# Mutating a nanobody against an ABC transporter ATP-binding protein

The target is the ATP-binding protein of an ABC transporter from Gammaproteobacteria.

Target sequence: MDATSNSIVQAQGLEKRIDGPSGPLDILRGITLAVAPGESVAILGASGSGKSTLLGLLAGLDAPSAGEVRLLGENIGQLDEDGRAALRAGSVGFVFQSFQLLPALTALENVVLPLELNPAHDGLASTAITARAREALDQVGLAARAAHYPYQLSGGEQQRVAIARAIVDRPAVLFADEPTGNLDADTGTRIIDLLFRLAGSGDAGTGAAMVLVTHDPALAERCDRVIHLQDGILA

Starting nanobody, numbered sequentially along the chain: QVQLQESGGGLVQAGGSLRLSCAASGSIDDFHKIGWYRQAPGKQRELVAVIYNRKPVYADSVKGRFTISRDNAKNTVYLQMDSLRPEDTAVYYCNAALINGGIYQYWGQGTQVTVSS

Modelled complex:
Amino acid sequence: MDATSNSIVQAQGLEKRIDGPSGPLDILRGITLAVAPGESVAILGASGSGKSTLLGLLAGLDAPSAGEVRLLGENIGQLDEDGRAALRAGSVGFVFQSFQLLPALTALENVVLPLELNPAHDGLASTAITARAREALDQVGLAARAAHYPYQLSGGEQQRVAIARAIVDRPAVLFADEPTGNLDADTGTRIIDLLFRLAGSGDAGTGAAMVLVTHDPALAERCDRVIHLQDGILA
Amino acid sequence: QVQLQESGGGLVQAGGSLRLSCAASGSIDDFHKIGWYRQAPGKQRELVAVIYNRKPVYADSVKGRFTISRDNAKNTVYLQMDSLRPEDTAVYYCNAALINGGIYQYWGQGTQVTVSS
Repeated sequence: MDATSNSIVQAQGLEKRIDGPSGPLDILRGITLAVAPGESVAILGASGSGKSTLLGLLAGLDAPSAGEVRLLGENIGQLDEDGRAALRAGSVGFVFQSFQLLPALTALENVVLPLELNPAHDGLASTAITARAREALDQVGLAARAAHYPYQLSGGEQQRVAIARAIVDRPAVLFADEPTGNLDADTGTRIIDLLFRLAGSGDAGTGAAMVLVTHDPALAERCDRVIHLQDGILA
Repeated sequence: QVQLQESGGGLVQAGGSLRLSCAASGSIDDFHKIGWYRQAPGKQRELVAVIYNRKPVYADSVKGRFTISRDNAKNTVYLQMDSLRPEDTAVYYCNAALINGGIYQYWGQGTQVTVSS
């Protein structure tokens, strides 16, 4: 029985296998790691190292083949998909390389969505929810673009909307999967600066823990700690 | 600083019902999670029913038989246990979690539920 744990994300002996044409393929081969509250951790690895797979398992988006994940103190292997979604609601945010904005929704509507999906807000008026989403858009410098759809936004602007969406409900942990991978170097630097400012422990930040997956060592060095992943094993 | 006090445990025949209560010393709306875990002798503590951000979540073994609810005015969480089975015999613990710069969990002392065949 574990005593009090000071980890917001924890993996113990985590494995992931998939069926390939030539038999089982081991993507992750026994990953043990922990992330403290408010800590930023980079998972640095090359393409094919398993870093995006690992992030999905830590976030409860996929099930491991073996081992255990604890997210927000809860063994998520004991939860079905509805339970994992309930756990993530309001407490977990995501920033993806491909932005993952819903193309049929405006920037504002994309940022509203996490608030609407969180049952804790069922008693709030829609005007209050919209006001919070507008505040988040303002924090990323896109108040004037609230009515624009993703196709009308640059890659940098789309990622700013995604960051606003990720932070709007003030999550305890953020998962970022190659957040600058589709951006030029200058835009990427500004996006990373924004992400660390809004997620970090400073006056403007939420104080969220962050798990950042990247192949870029310079980006990884921005985090409090760097974990190297190679061929499904921590190096 | 948060205190949780369980009540309502006892001995009951299979097929019977019990209602557990957990009174909190502070507002239960502030918790990220509040609910019930149980531990049978020689087994690991397991989730029974918890409320995450006002959404109840149940273990598969109790779905349809147990109902978690809360009364915010009384700062109390309830577990209605119907159609009890001998395998439900355990110490039932109230648990709450607060996320504020860290994960802070609070546990009650536990209340014994014994289901006789």

All structures and binding effects described here come from computation rather than measurement.

## 1. N53H/K55G

This double mutant is predicted to bind much more weakly than the parent sequence. In the nanobody's CDR2, Asn53 hydrogen-bonds to the backbone of target Ala89 and rests against Ala120, while Lys55 only brushes target Asp82, Ala86 and Pro119. The mutant has no reliable modelled placement, so its contacts are unknown, and either mutation could be responsible.

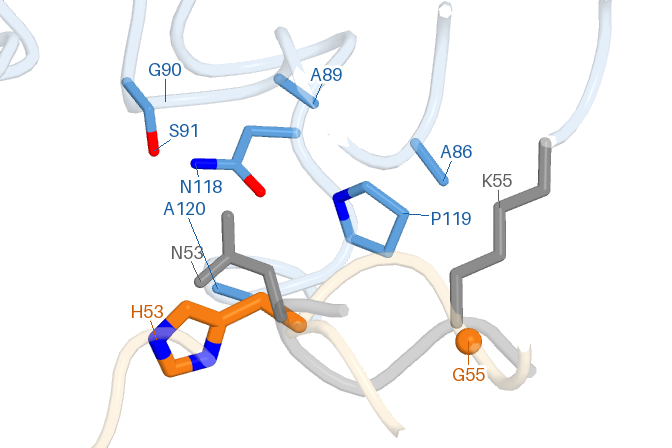
N53H/K55G near target Ala86, Ala89, Pro119 and Ala120, with old side chains in gray, new ones in orange and target residues in blue. These views use one predicted model apiece and draw its polar contacts as dashes; some don't hold up in repeat predictions, and the text doesn't count them.

## 2. Y52W

Y52W is predicted to diminish binding sharply. Tyr52 in CDR2 hydrogen-bonds to target Glu74 and lies against that residue and the helical Ala86 and Leu87. Tryptophan is still aromatic, but it is larger and lacks the hydroxyl. Either difference could spoil the fit, though the mutant's position is too uncertain to tell.

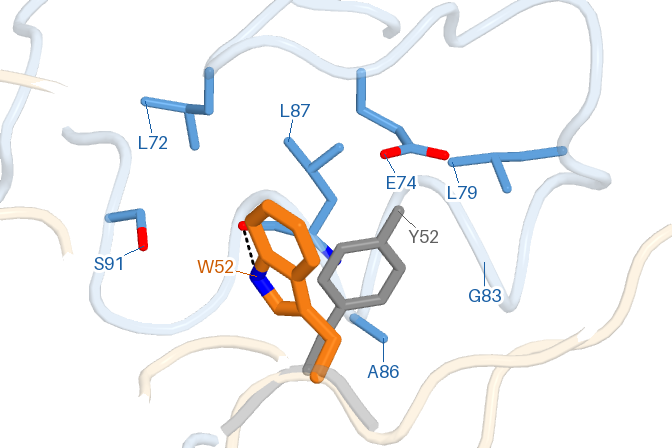
Y52W with target Glu74, Ala86 and Leu87.

## 3. N53F

With N53F, the nanobody is predicted to bind far more weakly, and it finds no dependable position on the target. Phenylalanine cannot reproduce the side-chain hydrogen bonding of Asn53, and its ring may be too bulky for the space by target Ala89 and Ala120.

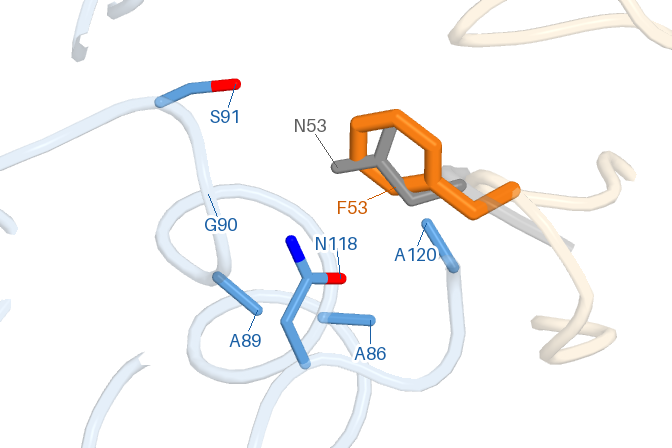
N53F beside target Ala89 and Ala120.

## 4. K55Y

K55Y is predicted to diminish binding. Lys55 has only glancing contact with the target, but its flexible, positive side chain is near the acidic target Asp82. Tyrosine is stiffer and uncharged, which may suit this spot less well. The modelled complex is too uncertain to confirm that.

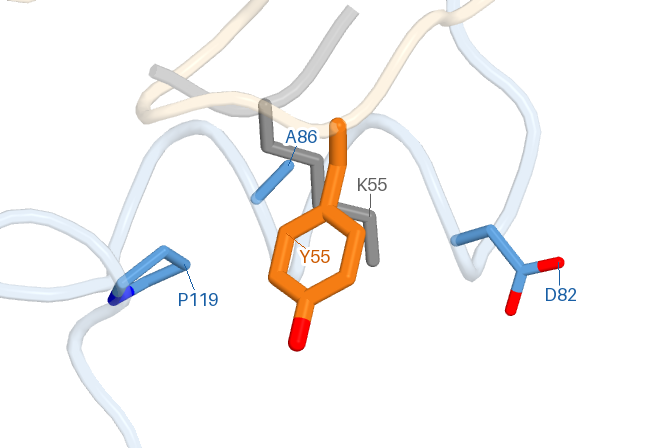
K55Y with target Asp82, Ala86 and Pro119.

## 5. I103A

The I103A mutant is predicted to bind much more weakly. Ile103 in CDR3 nestles against target Ile8, on a strand, and Leu72, in a loop. No convincing complex emerges with alanine, whose lone methyl group is plausibly too short to cover this hydrophobic surface.

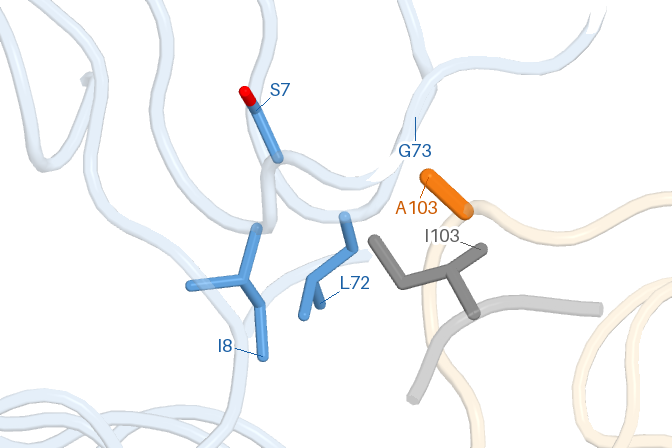
I103A, overlaid on the earlier design's pose, near target Ile8 and Leu72.

## 6. V57I

Although it adds just one carbon, V57I is predicted to diminish binding greatly. Val57 in CDR2 sits against Gly83 in a target helix. Glycine has no side chain and lets a partner come very close, so there may be no room for isoleucine. The mutant cannot be placed well enough to show a clash.

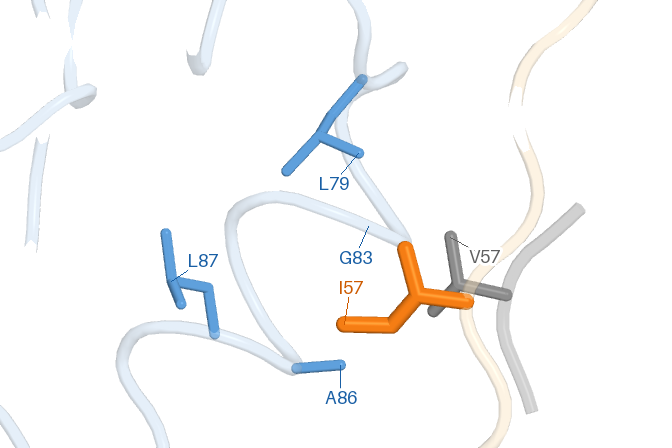
V57I facing target Gly83, with Leu79, Ala86 and Leu87 nearby.

## 7. K55D

K55D is predicted to make the nanobody bind far more weakly, and its placement becomes uncertain. The mutation reverses the charge near target Asp82, so repulsion is a reasonable guess. That cannot be the whole story at position 55, since neutral tyrosine also loses ground.

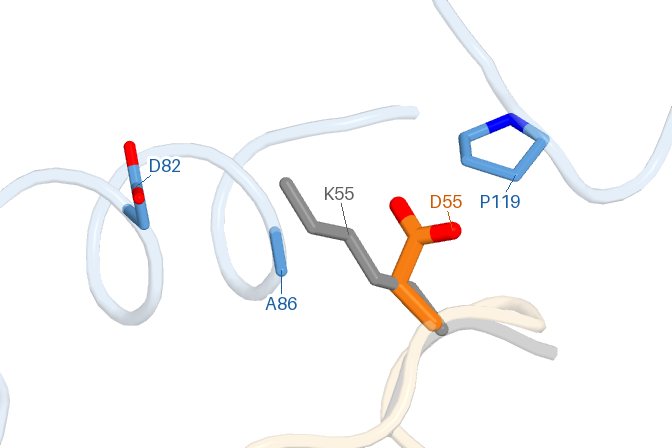
K55D, overlaid on the earlier design's pose, with target Asp82, Ala86 and Pro119.

## 8. H32R/K55I

Together, H32R and K55I are predicted to diminish binding severely. His32 in CDR1 hydrogen-bonds to target Ser91, and arginine replaces its compact ring with a long, charged chain. Isoleucine again removes the positive charge at position 55. The resulting complex is poorly defined, and this mutant cannot separate the two effects.

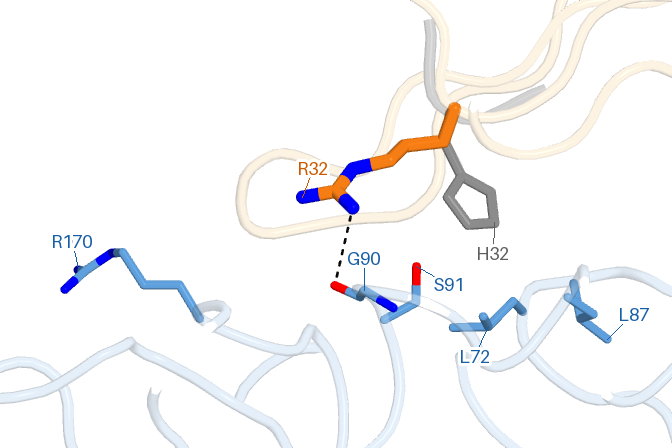
H32R among target Leu72, Leu87, Ser91 and Arg170.

## 9. N53Y

The N53Y mutant is predicted to bind much more weakly. Like N53F, it gives no trustworthy arrangement on the target. Adding a hydroxyl does not rescue the ring, which suggests that size or shape is the problem next to target Ala89 and Ala120.

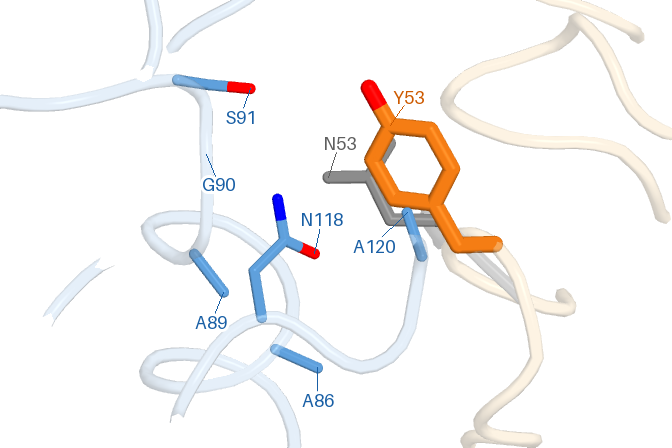
N53Y beside target Ala89, Ser91 and Ala120.

## 10. I99V/Q105T

I99V/Q105T is predicted to diminish binding substantially. In CDR3, Ile99 leans on target Leu72 and Ala172, while Gln105 just grazes Gly73. Both replacements are shorter and may pull the loop's surface away from the target. Neither is tested alone, and the mutant's contacts cannot be read reliably.

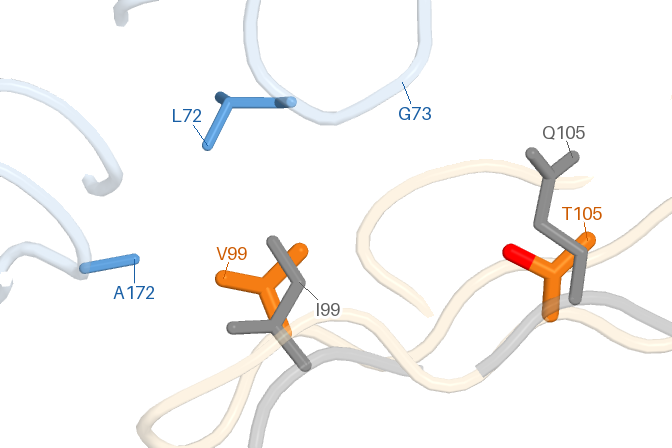
I99V/Q105T with target Leu72, Gly73 and Ala172.

## 11. H32Y

H32Y is predicted to leave binding essentially unchanged. The hydrogen bond from His32 to target Ser91 gives way to contact between Tyr32 and target Leu72, apparently an even trade of a polar interaction for a hydrophobic one. The starting nanobody remains the parent sequence.

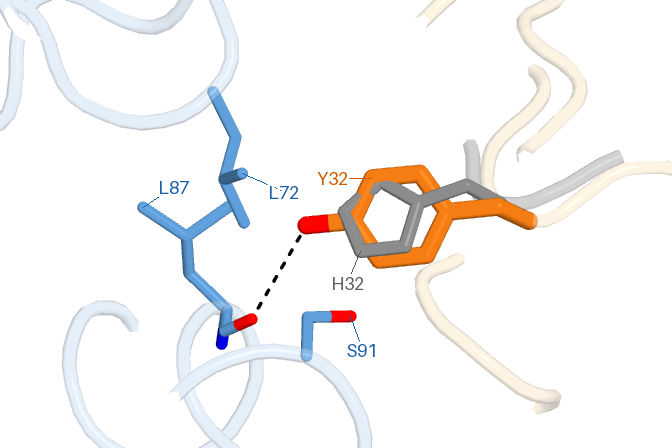
H32Y with target Leu72, Leu87 and Ser91.

## 12. I103V

The I103V mutant is predicted to bind more tightly. Ile103 touches both Ile8 and Leu72 on the target, whereas Val103 keeps only Leu72, so the contacts alone do not explain the gain. Given the alanine result, valine may be large enough to cover Leu72 while fitting more easily than isoleucine. I103V joins the parent sequence.

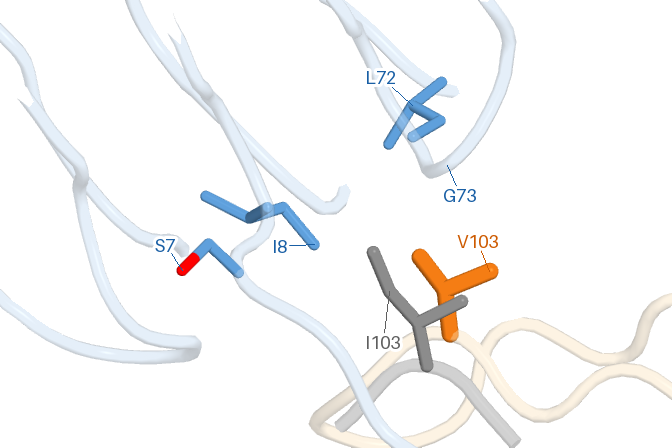
I103V near target Ile8 and Leu72.

## 13. H32R

On the new parent sequence, H32R is predicted to diminish binding sharply. His32 now only skims target Leu72, Leu87 and Ser91, yet replacing it with arginine leaves the complex ill-defined. A charged group probably sits badly among these leucines, and target Arg170 may repel it. This mutation could therefore account for some or all of the loss in mutant 8.

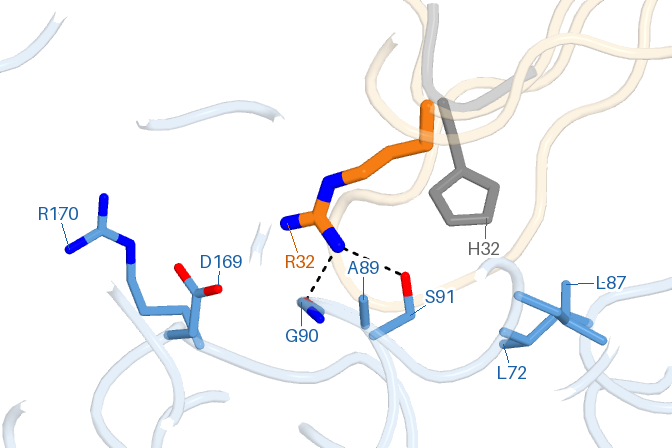
H32R with target Leu72, Leu87, Ser91 and Arg170.

## 14. H32F

H32F is predicted to boost binding. Where histidine makes only light contact, Phe32 settles against target Leu72 and Leu87, and the nanobody's Ile99 picks up contact with target Ala172. A nonpolar ring seems to suit the leucines. Tyrosine's hydroxyl might offset that benefit, though it was tested on a different parent sequence. H32F is carried forward with I103V.

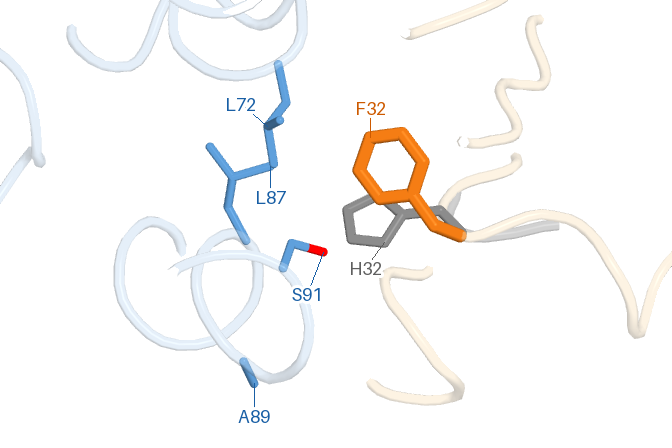
H32F with target Leu72, Leu87 and Ser91.

## 15. I34V/R54K

With I34V/R54K, the nanobody is predicted to bind more tightly. Position 34 in CDR1 has no consistent target contact before or after, and Lys54 in CDR2 rests on target Pro119 just as arginine does. Meanwhile, the nanobody's Asn53 loses its hydrogen bond to the target's Ala89 backbone, so that bond appears dispensable. These contacts do not account for the improvement, and neither mutation can be credited alone. Both enter the parent sequence.

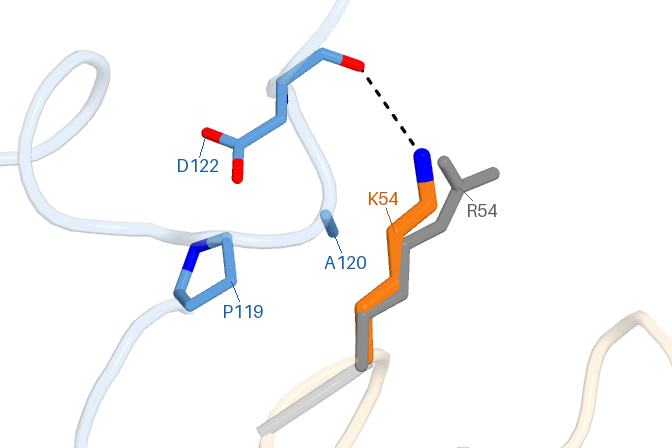
R54K near target Pro119, Ala120 and Asp122.

## 16. K55M

K55M is predicted to diminish binding greatly. Lys55 now lies against target Ala86, and Met55 keeps that contact and adds Pro119, so the extra contact does not explain the outcome. Methionine is long and flexible like lysine but uncharged. Every replacement tried here removes the positive charge, which suggests that it matters, perhaps through attraction to target Asp82. Lys55 stays.

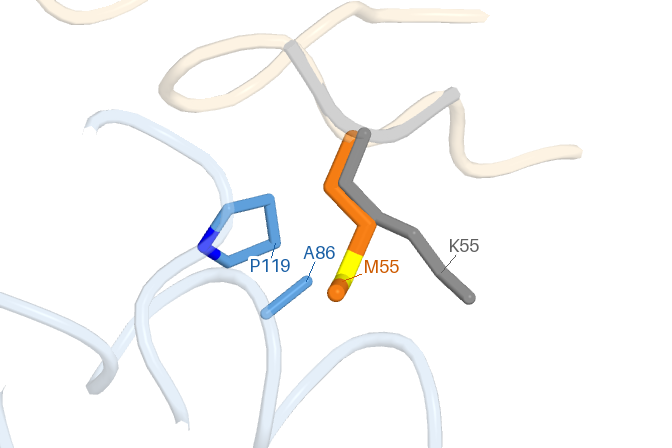
K55M with target Ala86 and Pro119.

## The best design and what the target favors

The best design is H32F/I34V/R54K/I103V. It is predicted to bind much more tightly than the starting nanobody, with moderate confidence in the modelled interface.

Final sequence: QVQLQESGGGLVQAGGSLRLSCAASGSIDDFFKVGWYRQAPGKQRELVAVIYNKKPVYADSVKGRFTISRDNAKNTVYLQMDSLRPEDTAVYYCNAALINGGVYQYWGQGTQVTVSS

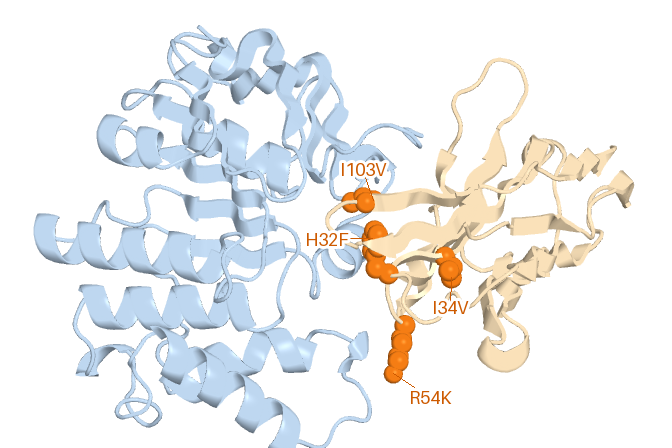
The whole final complex, with the target in pale blue, the nanobody in pale orange and side chains that differ from the start as orange spheres.

The predictions favor carefully sized hydrophobic side chains around target Leu72. In the final model, the nanobody's Phe32 and Val103 both touch that leucine, while Ile99 covers target Ala172. A nonpolar ring does best at position 32, and valine outperforms both isoleucine and alanine at 103.

Target Glu74 is the polar center of the interface, forming a salt bridge with the nanobody's Lys33 and hydrogen bonds with Tyr37 and Tyr52. In the framework, Lys63 pairs with target Asp80, although Asp60 puts a like charge nearby, and Leu47 makes a backbone hydrogen bond to target Gln78. The nanobody's Gln105 hydrogen-bonds to the backbone of target Gly73, and Trp107 touches target Met1. Of these positions, only 52 is tested alone, so the value of the others is inferred from the model.

Along the target's helices, the predictions favor a close CDR2 fit: Tyr52 on target Ala86 and Leu87, Val57 on Gly83, a small Asn53 on Ala120, and lysines at 54 and 55 on Pro119 and Ala86, respectively. They argue against extra bulk at 52, 53 or 57, arginine at 32, trimming 103 down to alanine, and giving up the lysine at 55.